Redesigning an antibody Fv against a bacterial thioredoxin-like protein

The target was a bacterial thioredoxin-like fold domain-containing protein: MKIEVLGPGCPKCHDTFGKVRQVLDEVKLEAELVKITDVFEIIDKGISITPALIVEGEVKFQGRVPSIADIRNLLLEAKG

The starting binder was an antibody Fv: VH: QVQLVQSGAEVKKPGASVKVSCKASGYTFTDYGMHWVRQAPGQRLEWMGDITSTNGPTGYNQKFKGRVTITRDTSASTAYMELSSLRSEDTAVYYCARGYDGTLDSWGQGTLVTVSS VL: DIVMTQSPLSLPVTPGEPASISCRSRQSLVHRLGRTFLAWYLQKPGQSPQLLIYKVSDRASGVPDRFSGSGSGTDFTLKISRVEAEDVGVYYCFQRSRGYSTFGGGTKLEIK

Modelled complex:
């Protein structure tokens, strides 16, 4: 499973990354967690507003920090 | 707060190489890119290349044609620029600068490299 | 690569008066999603450059509101509404494109 957190390194982007890492540990899910901070990579993914979360190539959130619960539900659904 | 501290001035002979370091502090090093910019005496700023937080170098200025190598050591929060086959016209102040949101928001103090026979 | 041309090259200004600096690119700087990564820097005498404006018109943190940026496509302008003595230095425009970036030639602002 590949998870991408996108943003230029703002506080909201850092917060989003930390929450995703926390949930991955909580549900014991192995995933490739990647930060994408380059503005051209971000716009190539079609992201207008950061932070953004992409799971398995699908944009799940953009323009807000998702909650721990949102991330948990999303990752458990992707797991199975 | 954000600090970029560069290695000291260097004097080199033509044909040698130089490697300038840039140690970052005050932020999460892996969240930002690093750029290298030089300025010859009395001249304009000249972009040399960059390295992203996730992939290696993303581009180099064609003027340098493979003489520039940009690397980093994430465990030491340090970026490096190496310029090989030095010429007298490579005498300049070399800056590192942190990449953020399509711009260079924080700059090192500069490193004078003098190339003379 | 994208050539960036600044004008004027030298700009003597009386303190308290406005200043305007032009930056032109030979090709459009508009990227996907309408994004333009054009910035302005000030290099004060003996100092490293400092960011003034990014994304055409956004002021960097701590930059006074007398500095403003505008433009689109190929034509960009930095304005200083009232020049102060501390504004002396060389102003550079800068564009970020995929895999390369370029600076303008610079505009030296002086107090006359």
């Amino acid at each position: 499973m590949k998870i991408e957190v996108l943003g230029p390194g703002c506080p909201k982007c850092h917060d989003t990354f930390g929450k995703v890492r926390q949930v991955l540990d909580e549900v014991k899910l192995e995933a490739e967690l990647v930060k994408i901070t380059d503005v051209f990579e971000i716009i190539d993914k079609g992201i207008s507003i950061t932070p953004a979360l992409i799971v398995e190539g699908e944009v799940k959130f953009q323009g807000r920090v998702p909650s721990i619960a949102d991330i948990r539900n999303l990752l458990l659904e992707a797991k199975g | 707060q954000v600090q970029l501290v560069q290695s000291g001035a260097e004097v080199k002979k033509p044909g040698a190489s130089v490697k300038v370091s840039c140690k970052a502090s005050g932020y999460t090093f892996t969240d930002y890119g690093m750029h290298w910019v030089r300025q010859a005496p009395g001249q304009r700023l000249e972009w040399m290349g960059d390295i992203t937080s996730t992939n290696g170098p993303t581009g180099y200025n064609q003027k340098f044609k493979g003489r520039v190598t940009i690397t980093r050591d994430t465990s030491a929060s340090t970026a490096y620029m190496e310029l090989s086959s030095l010429r007298s016209e490579d005498t300049a102040v070399y800056y590192c600068a942190r990449g953020y949101d399509g711009t260079l928001d924080s700059w090192g103090q500069g490193t004078l490299v003098t190339v003379s026979s | 690569d994208i050539v960036m041309t600044q004008s004027p090259l030298s700009l003597p200004v009386t303190p308290g008066e406005p200043a305007s600096i032009s930056c032109r690119s030979r090709q459009s700087l508009v990227h996907r999603l309408g994004r333009t990564f054009l910035a302005w820097y000030l290099q004060k005498p003996g100092q490293s450059p400092q960011l003034l404006i990014y994304k055409v018109s956004d002021r960097a943190s701590g930059v006074p509101d007398r500095f403003s940026g505008s433009g689109s496509g190929t034509d960009f302008t930095l304005k200083i509404s009232r020049v102060e003595a501390e504004d002396v230095g060389v102003y550079y425009c800068f564009q970020r494109s995929r895999g390369y970036s370029t600076f303008g030639g610079g505009t030296k602002l002086e107090i006359k």

Nothing was measured, and all structures and outcomes here were computed. Binder residues carry H: or L: for the heavy or light chain, numbered sequentially along each, while target residues have no prefix.

The site centred on a helix bearing hydrophobic Val39, Phe40 and Ile43, with acidic Asp38, Glu41 and Asp44 around them. The light chain covered much of this helix and the loop from Gly46 to Ser48. The heavy chain met Lys35, Thr37 and the loop from Pro8 to Cys10. Each candidate was made from the best binder so far, the working design.

The first candidate, L:Arg98Tyr, reduced predicted engagement of the target. Arginine had rested on Phe40 and formed a salt bridge with Asp44. Tyrosine touched both and hydrogen-bonded to Asp44, but a neutral bond apparently could not stand in for the charge pair.

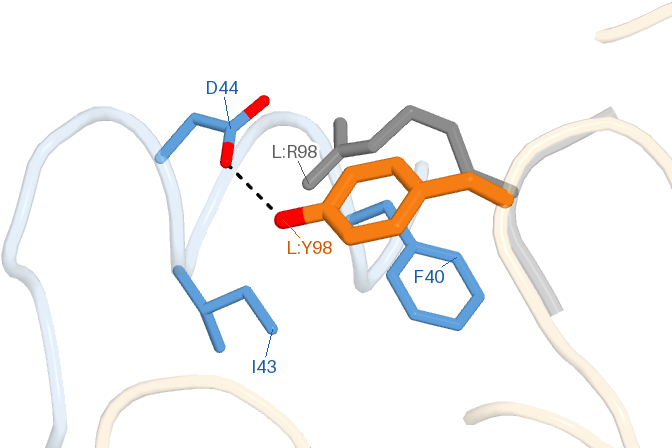
L:Arg98Tyr beside Phe40, Ile43 and Asp44, with the old side chain gray, the new one orange and target residues blue. The close-ups each come from a single predicted structure, whose polar contacts are dashed; the text goes by what most predictions agree on, which may be fewer bonds.

After H:Thr52Ile/H:Asp101Glu/L:Leu33Pro/L:Ser97Ile, predicted affinity was far lower. The original residues had touched Asp38, Pro8, Ile43 and Gly46, and grazed Phe40. The candidate could not be placed reliably on the target. Proline may have distorted its loop, but no replacement could be blamed individually.

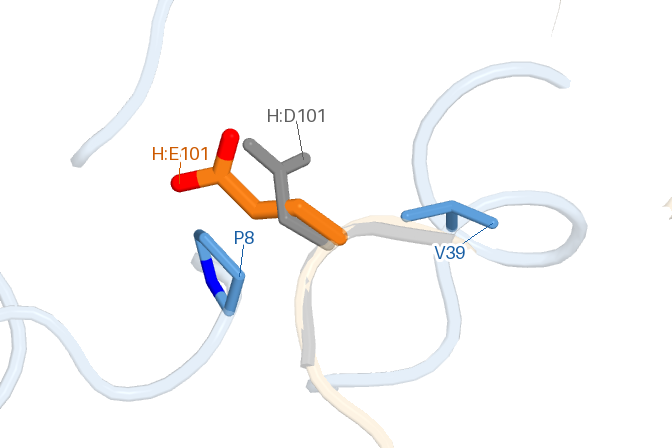
H:Asp101Glu near Pro8 and Val39, overlaid on the earlier pose.

The computed outcome of L:Arg35Pro was a loss. Arginine's hydrogen bond to the Ser48 backbone disappeared, and proline made no lasting contact. Although L:Phe37 reached Ile43, L:Arg32 lost contacts with Ile43 and Asp44, suggesting a disturbance along the loop.

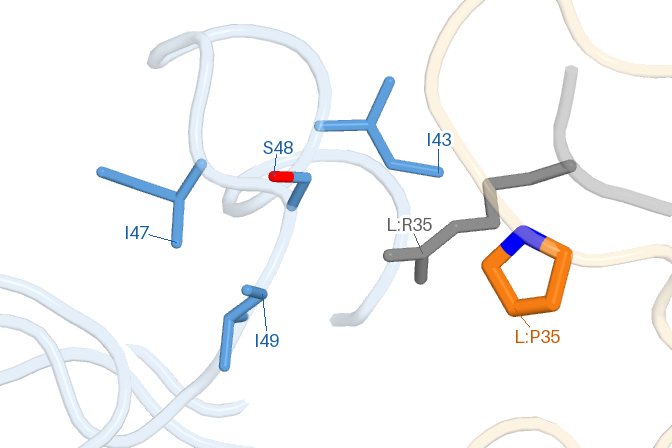
L:Arg35Pro with Ile43, Ile47 and Ser48.

The H:Thr54Tyr/H:Tyr100Leu/L:Phe37Val/L:Arg96Leu form performed far worse than the working design in the model, with no dependable pose. L:Phe37 had covered Val39 and Phe40, L:Arg96 had paired with Asp38, and H:Tyr100 had leaned on Pro8. Removing two rings and a charge together probably stripped away too much.

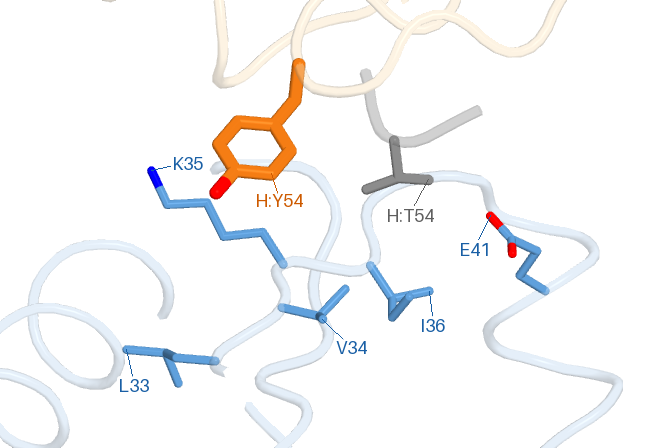
H:Thr54Tyr near Lys35, Ile36 and Glu41, superimposed on the earlier pose.

With H:Thr54Ile/L:Arg98Lys installed, the binder was predicted to be about equivalent, and the pair was not kept. Isoleucine packed against Lys35, which threonine had only brushed. Lysine preserved the Phe40 contact and the Asp44 salt bridge, consistent with positive charge being what mattered there.

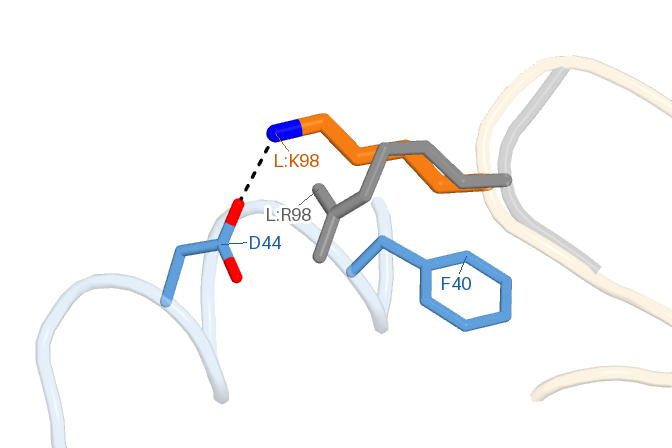
L:Arg98Lys beside Phe40 and Asp44.

The H:Thr54Ser/H:Tyr100Arg/L:His31Phe/L:Arg35Leu candidate was expected to grip far less tightly. It altered residues that had contacted Pro8, Phe40 and the Ser48 backbone. A leucine side chain cannot supply arginine's hydrogen bond, but without a trustworthy structure the cause stayed open.

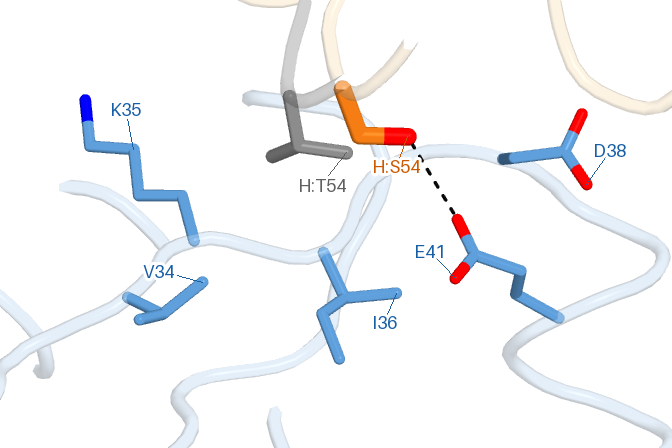
H:Thr54Ser with Lys35, Asp38 and Glu41.

H:Thr30Ile/H:Tyr100Ser/L:Arg32Leu/L:Arg35Lys weakened modelled engagement. L:Arg32 had hydrogen-bonded to the backbone of Ile43 and Asp44, and H:Tyr100 had covered Pro8. Leucine and serine seemed poorly equipped for those respective jobs, though the new contacts could not be established.

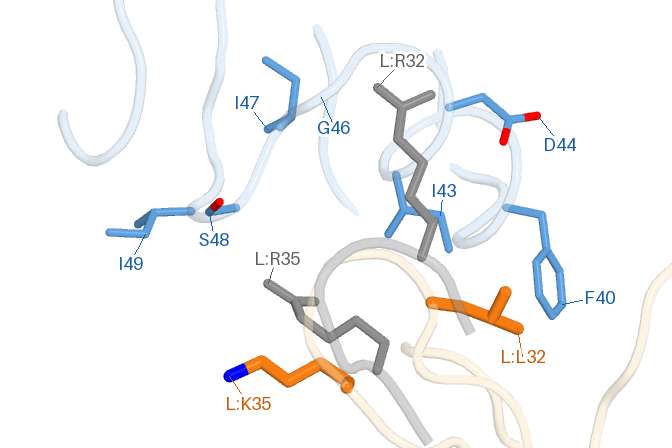
L:Arg32Leu/L:Arg35Lys near Ile43, Asp44 and Ser48, laid over the earlier pose.

After H:Tyr32Thr/L:Leu33Arg, computed affinity fell sharply and no clear binding pose emerged. Tyrosine had packed against Gly9 and bonded to its backbone, while leucine had lain against Ile43 and Gly46. Threonine may have been too short, or arginine too polar for its neighbours.

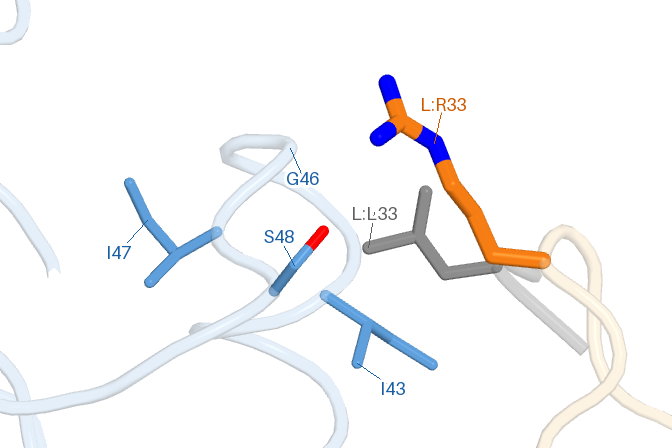
L:Leu33Arg near Ile43 and Gly46, overlaid on the earlier pose.

The predicted result of H:Asp101Arg/L:Arg32Ser/L:Arg96Val/L:Arg98Phe was a loss. Its placement was uncertain, but it removed three arginines facing the acidic helix region, including the partners of Asp38 and Asp44. Poorer charge matching was a plausible cause.

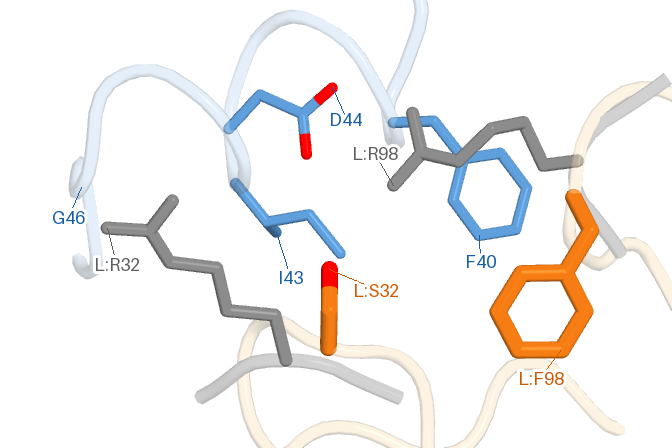
L:Arg32Ser/L:Arg98Phe near Phe40, Ile43 and Asp44, superimposed on the earlier pose.

L:Tyr100Thr performed on a par with the working design in the model and was not adopted. Neither residue made steady contact with the target. Elsewhere, H:Thr30 gained a hydrogen bond to Lys35 while H:Ser53 lost its bond to Thr37.

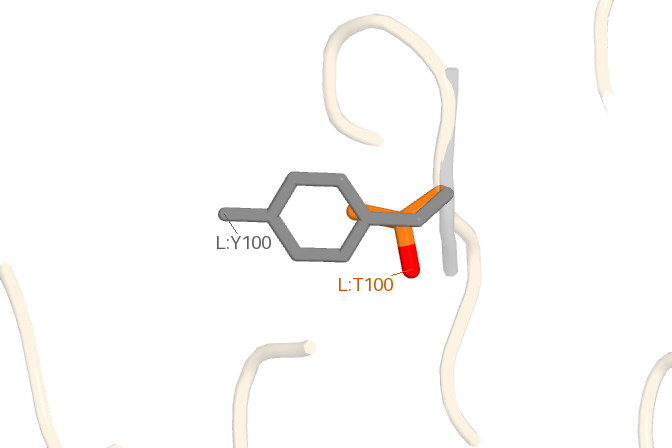
L:Tyr100Thr, with no target residue close enough to draw.

With H:Tyr100Phe, the binder was predicted to be roughly as good, and the working design stood. Phenylalanine kept the Pro8 contact and reached Gly9, while the bond from H:Ser53 to Thr37 dropped out. The tyrosine hydroxyl appeared dispensable.

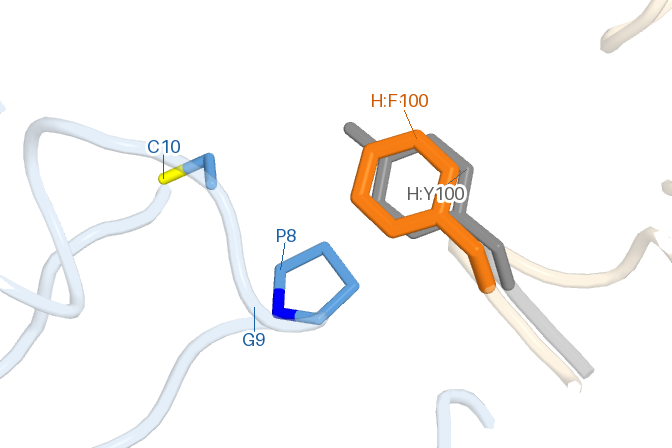
H:Tyr100Phe beside Pro8, Gly9 and Cys10.

The H:Thr28Asn/L:His31Val form was expected to hold the target less tightly. Asparagine settled against His14, which threonine had only grazed, and valine still touched Phe40. Further contacts appeared with Lys35, Gly9 and Ile43, so the contacts did not explain the decline.

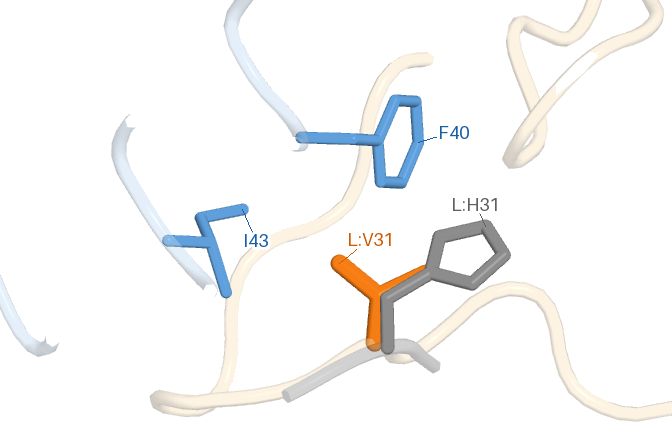
L:His31Val beside Phe40 and Ile43.

L:Leu33Tyr improved predicted engagement and became the working design. Leucine had touched Ile43 and Gly46. Tyrosine extended that coverage to Ile47 and Ser48 and hydrogen-bonded to the Gly46 backbone. A broad ring with a polar tip probably suited this mix of hydrophobic side chains and exposed backbone. L:Phe37 also reached Ile43 and H:Tyr100 reached Gly9, although L:Arg32 let go of Asp44.

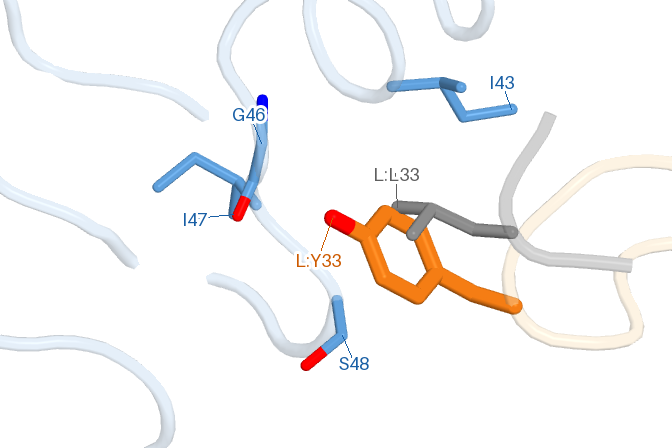
L:Leu33Tyr with Ile43, Gly46, Ile47 and Ser48.

After H:Thr54Ser/H:Gly56Tyr/L:Arg35Gln/L:Ser97Gly, predicted affinity was higher, and all four replacements were carried forward. H:Ser54 hydrogen-bonded to Glu41, which threonine had scarcely reached, and H:Tyr56 met Phe40 where glycine had offered nothing. L:Gln35 stayed against Ile43 but gave up the Ser48 bond, L:Gly97 remained marginal, and L:Tyr33 lost its bond to Gly46. The new heavy-chain contacts may have outweighed those losses, but no replacement was tested alone.

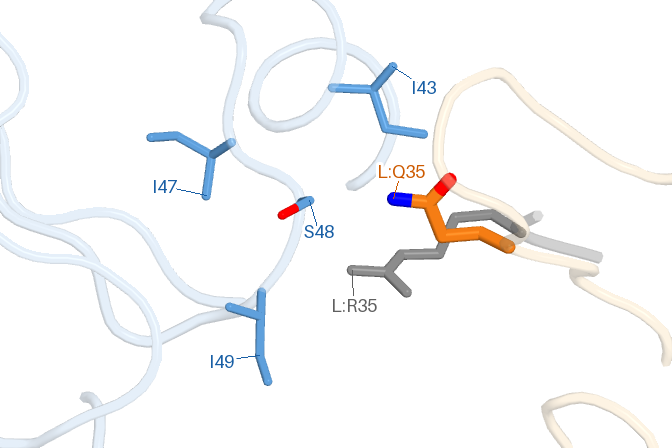
L:Arg35Gln with Ile43, Ile47 and Ser48.

The computed outcome of H:Gly99Glu/L:Gly99Ser was an improvement, and the pair joined the working design. Neither glycine had made steady contact, nor did the serine, and the glutamate sat near Asp38, where like charges should repel. The benefit may have been indirect, since replacing glycine restricts a loop's flexibility. H:Tyr32 regained its bond to the Gly9 backbone, H:Tyr100 reached Cys10, and H:Tyr56 traded its Phe40 contact for a hydrogen bond to Glu41.

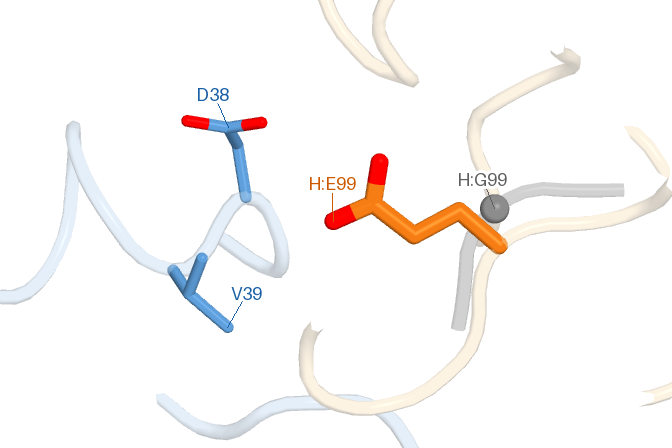
H:Gly99Glu beside Asp38 and Val39.

The H:Tyr100Trp/H:Asp101Leu candidate fared worse than the working design in the model. Tyrosine had lain across Pro8, Gly9 and Cys10, whereas tryptophan only hydrogen-bonded to the Pro8 backbone. Leucine touched Pro8 as aspartate had, and H:Tyr32 no longer packed against Gly9. The larger ring may have fitted poorly, though leucine could have contributed.

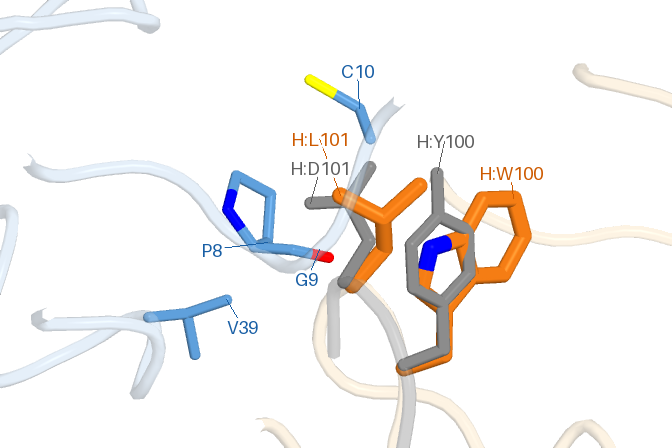
H:Tyr100Trp/H:Asp101Leu with Pro8, Gly9, Cys10 and Val39.

With H:Ser53Gly in place, the binder was predicted to be inferior. The hydrogen bond to Thr37 vanished, and H:Tyr56 returned to Phe40 and lost its Glu41 bond. Earlier candidates had shed the Thr37 bond without evident cost, so a looser loop may have been part of the reason.

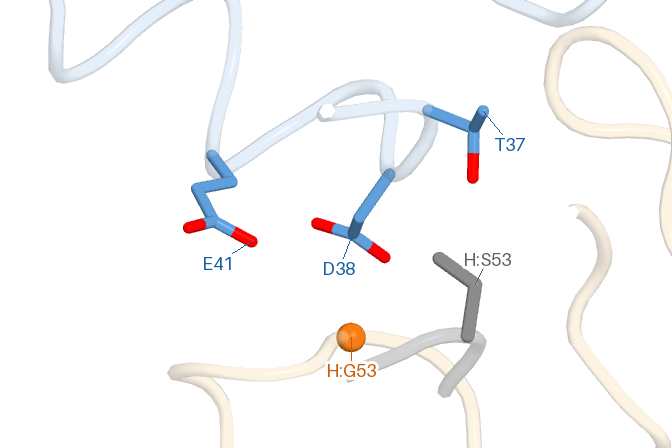
H:Ser53Gly with Thr37, Asp38 and Glu41.

The best design overall carried H:Thr54Ser/H:Gly56Tyr/H:Gly99Glu/L:Leu33Tyr/L:Arg35Gln/L:Ser97Gly/L:Gly99Ser. It was predicted to bind far better than the start, and its interface was modelled with confidence.

Its sequence was: VH: QVQLVQSGAEVKKPGASVKVSCKASGYTFTDYGMHWVRQAPGQRLEWMGDITSSNYPTGYNQKFKGRVTITRDTSASTAYMELSSLRSEDTAVYYCAREYDGTLDSWGQGTLVTVSS VL: DIVMTQSPLSLPVTPGEPASISCRSRQSLVHRYGQTFLAWYLQKPGQSPQLLIYKVSDRASGVPDRFSGSGSGTDFTLKISRVEAEDVGVYYCFQRGRSYSTFGGGTKLEIK

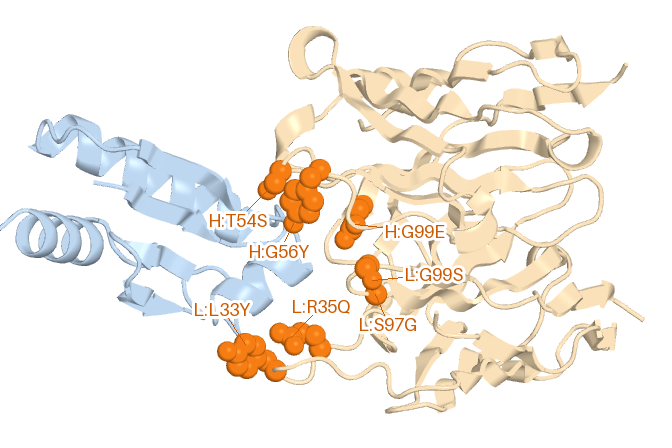
The final complex, with the target pale blue, the binder pale orange and side chains that differ from the start as orange spheres.

On the light chain, the predictions favored rings over the hydrophobic helix, with L:His31 on Phe40 and L:Phe37 across Val39, Phe40 and Ile43. L:Tyr33, spreading onto the adjoining loop, was the only gain traced to a single replacement. Positive side chains belonged opposite the acids, with L:Arg96 at Asp38 and L:Arg98, or probably lysine, at Asp44.

On the heavy chain, they favored H:Tyr32 and H:Tyr100 against the Pro8 loop, with phenylalanine tolerated at the latter position. Small hydroxyl groups at H:Ser53 and H:Ser54, together with H:Tyr56, served Thr37 and Glu41, while H:Asp31 paired with Lys35. Much of that evidence came from grouped replacements or contacts alone. The predictions argued against proline in the first light-chain binding loop, glycine in place of H:Ser53, neutralizing the salt-bridging arginines, and replacing several established contact residues at once.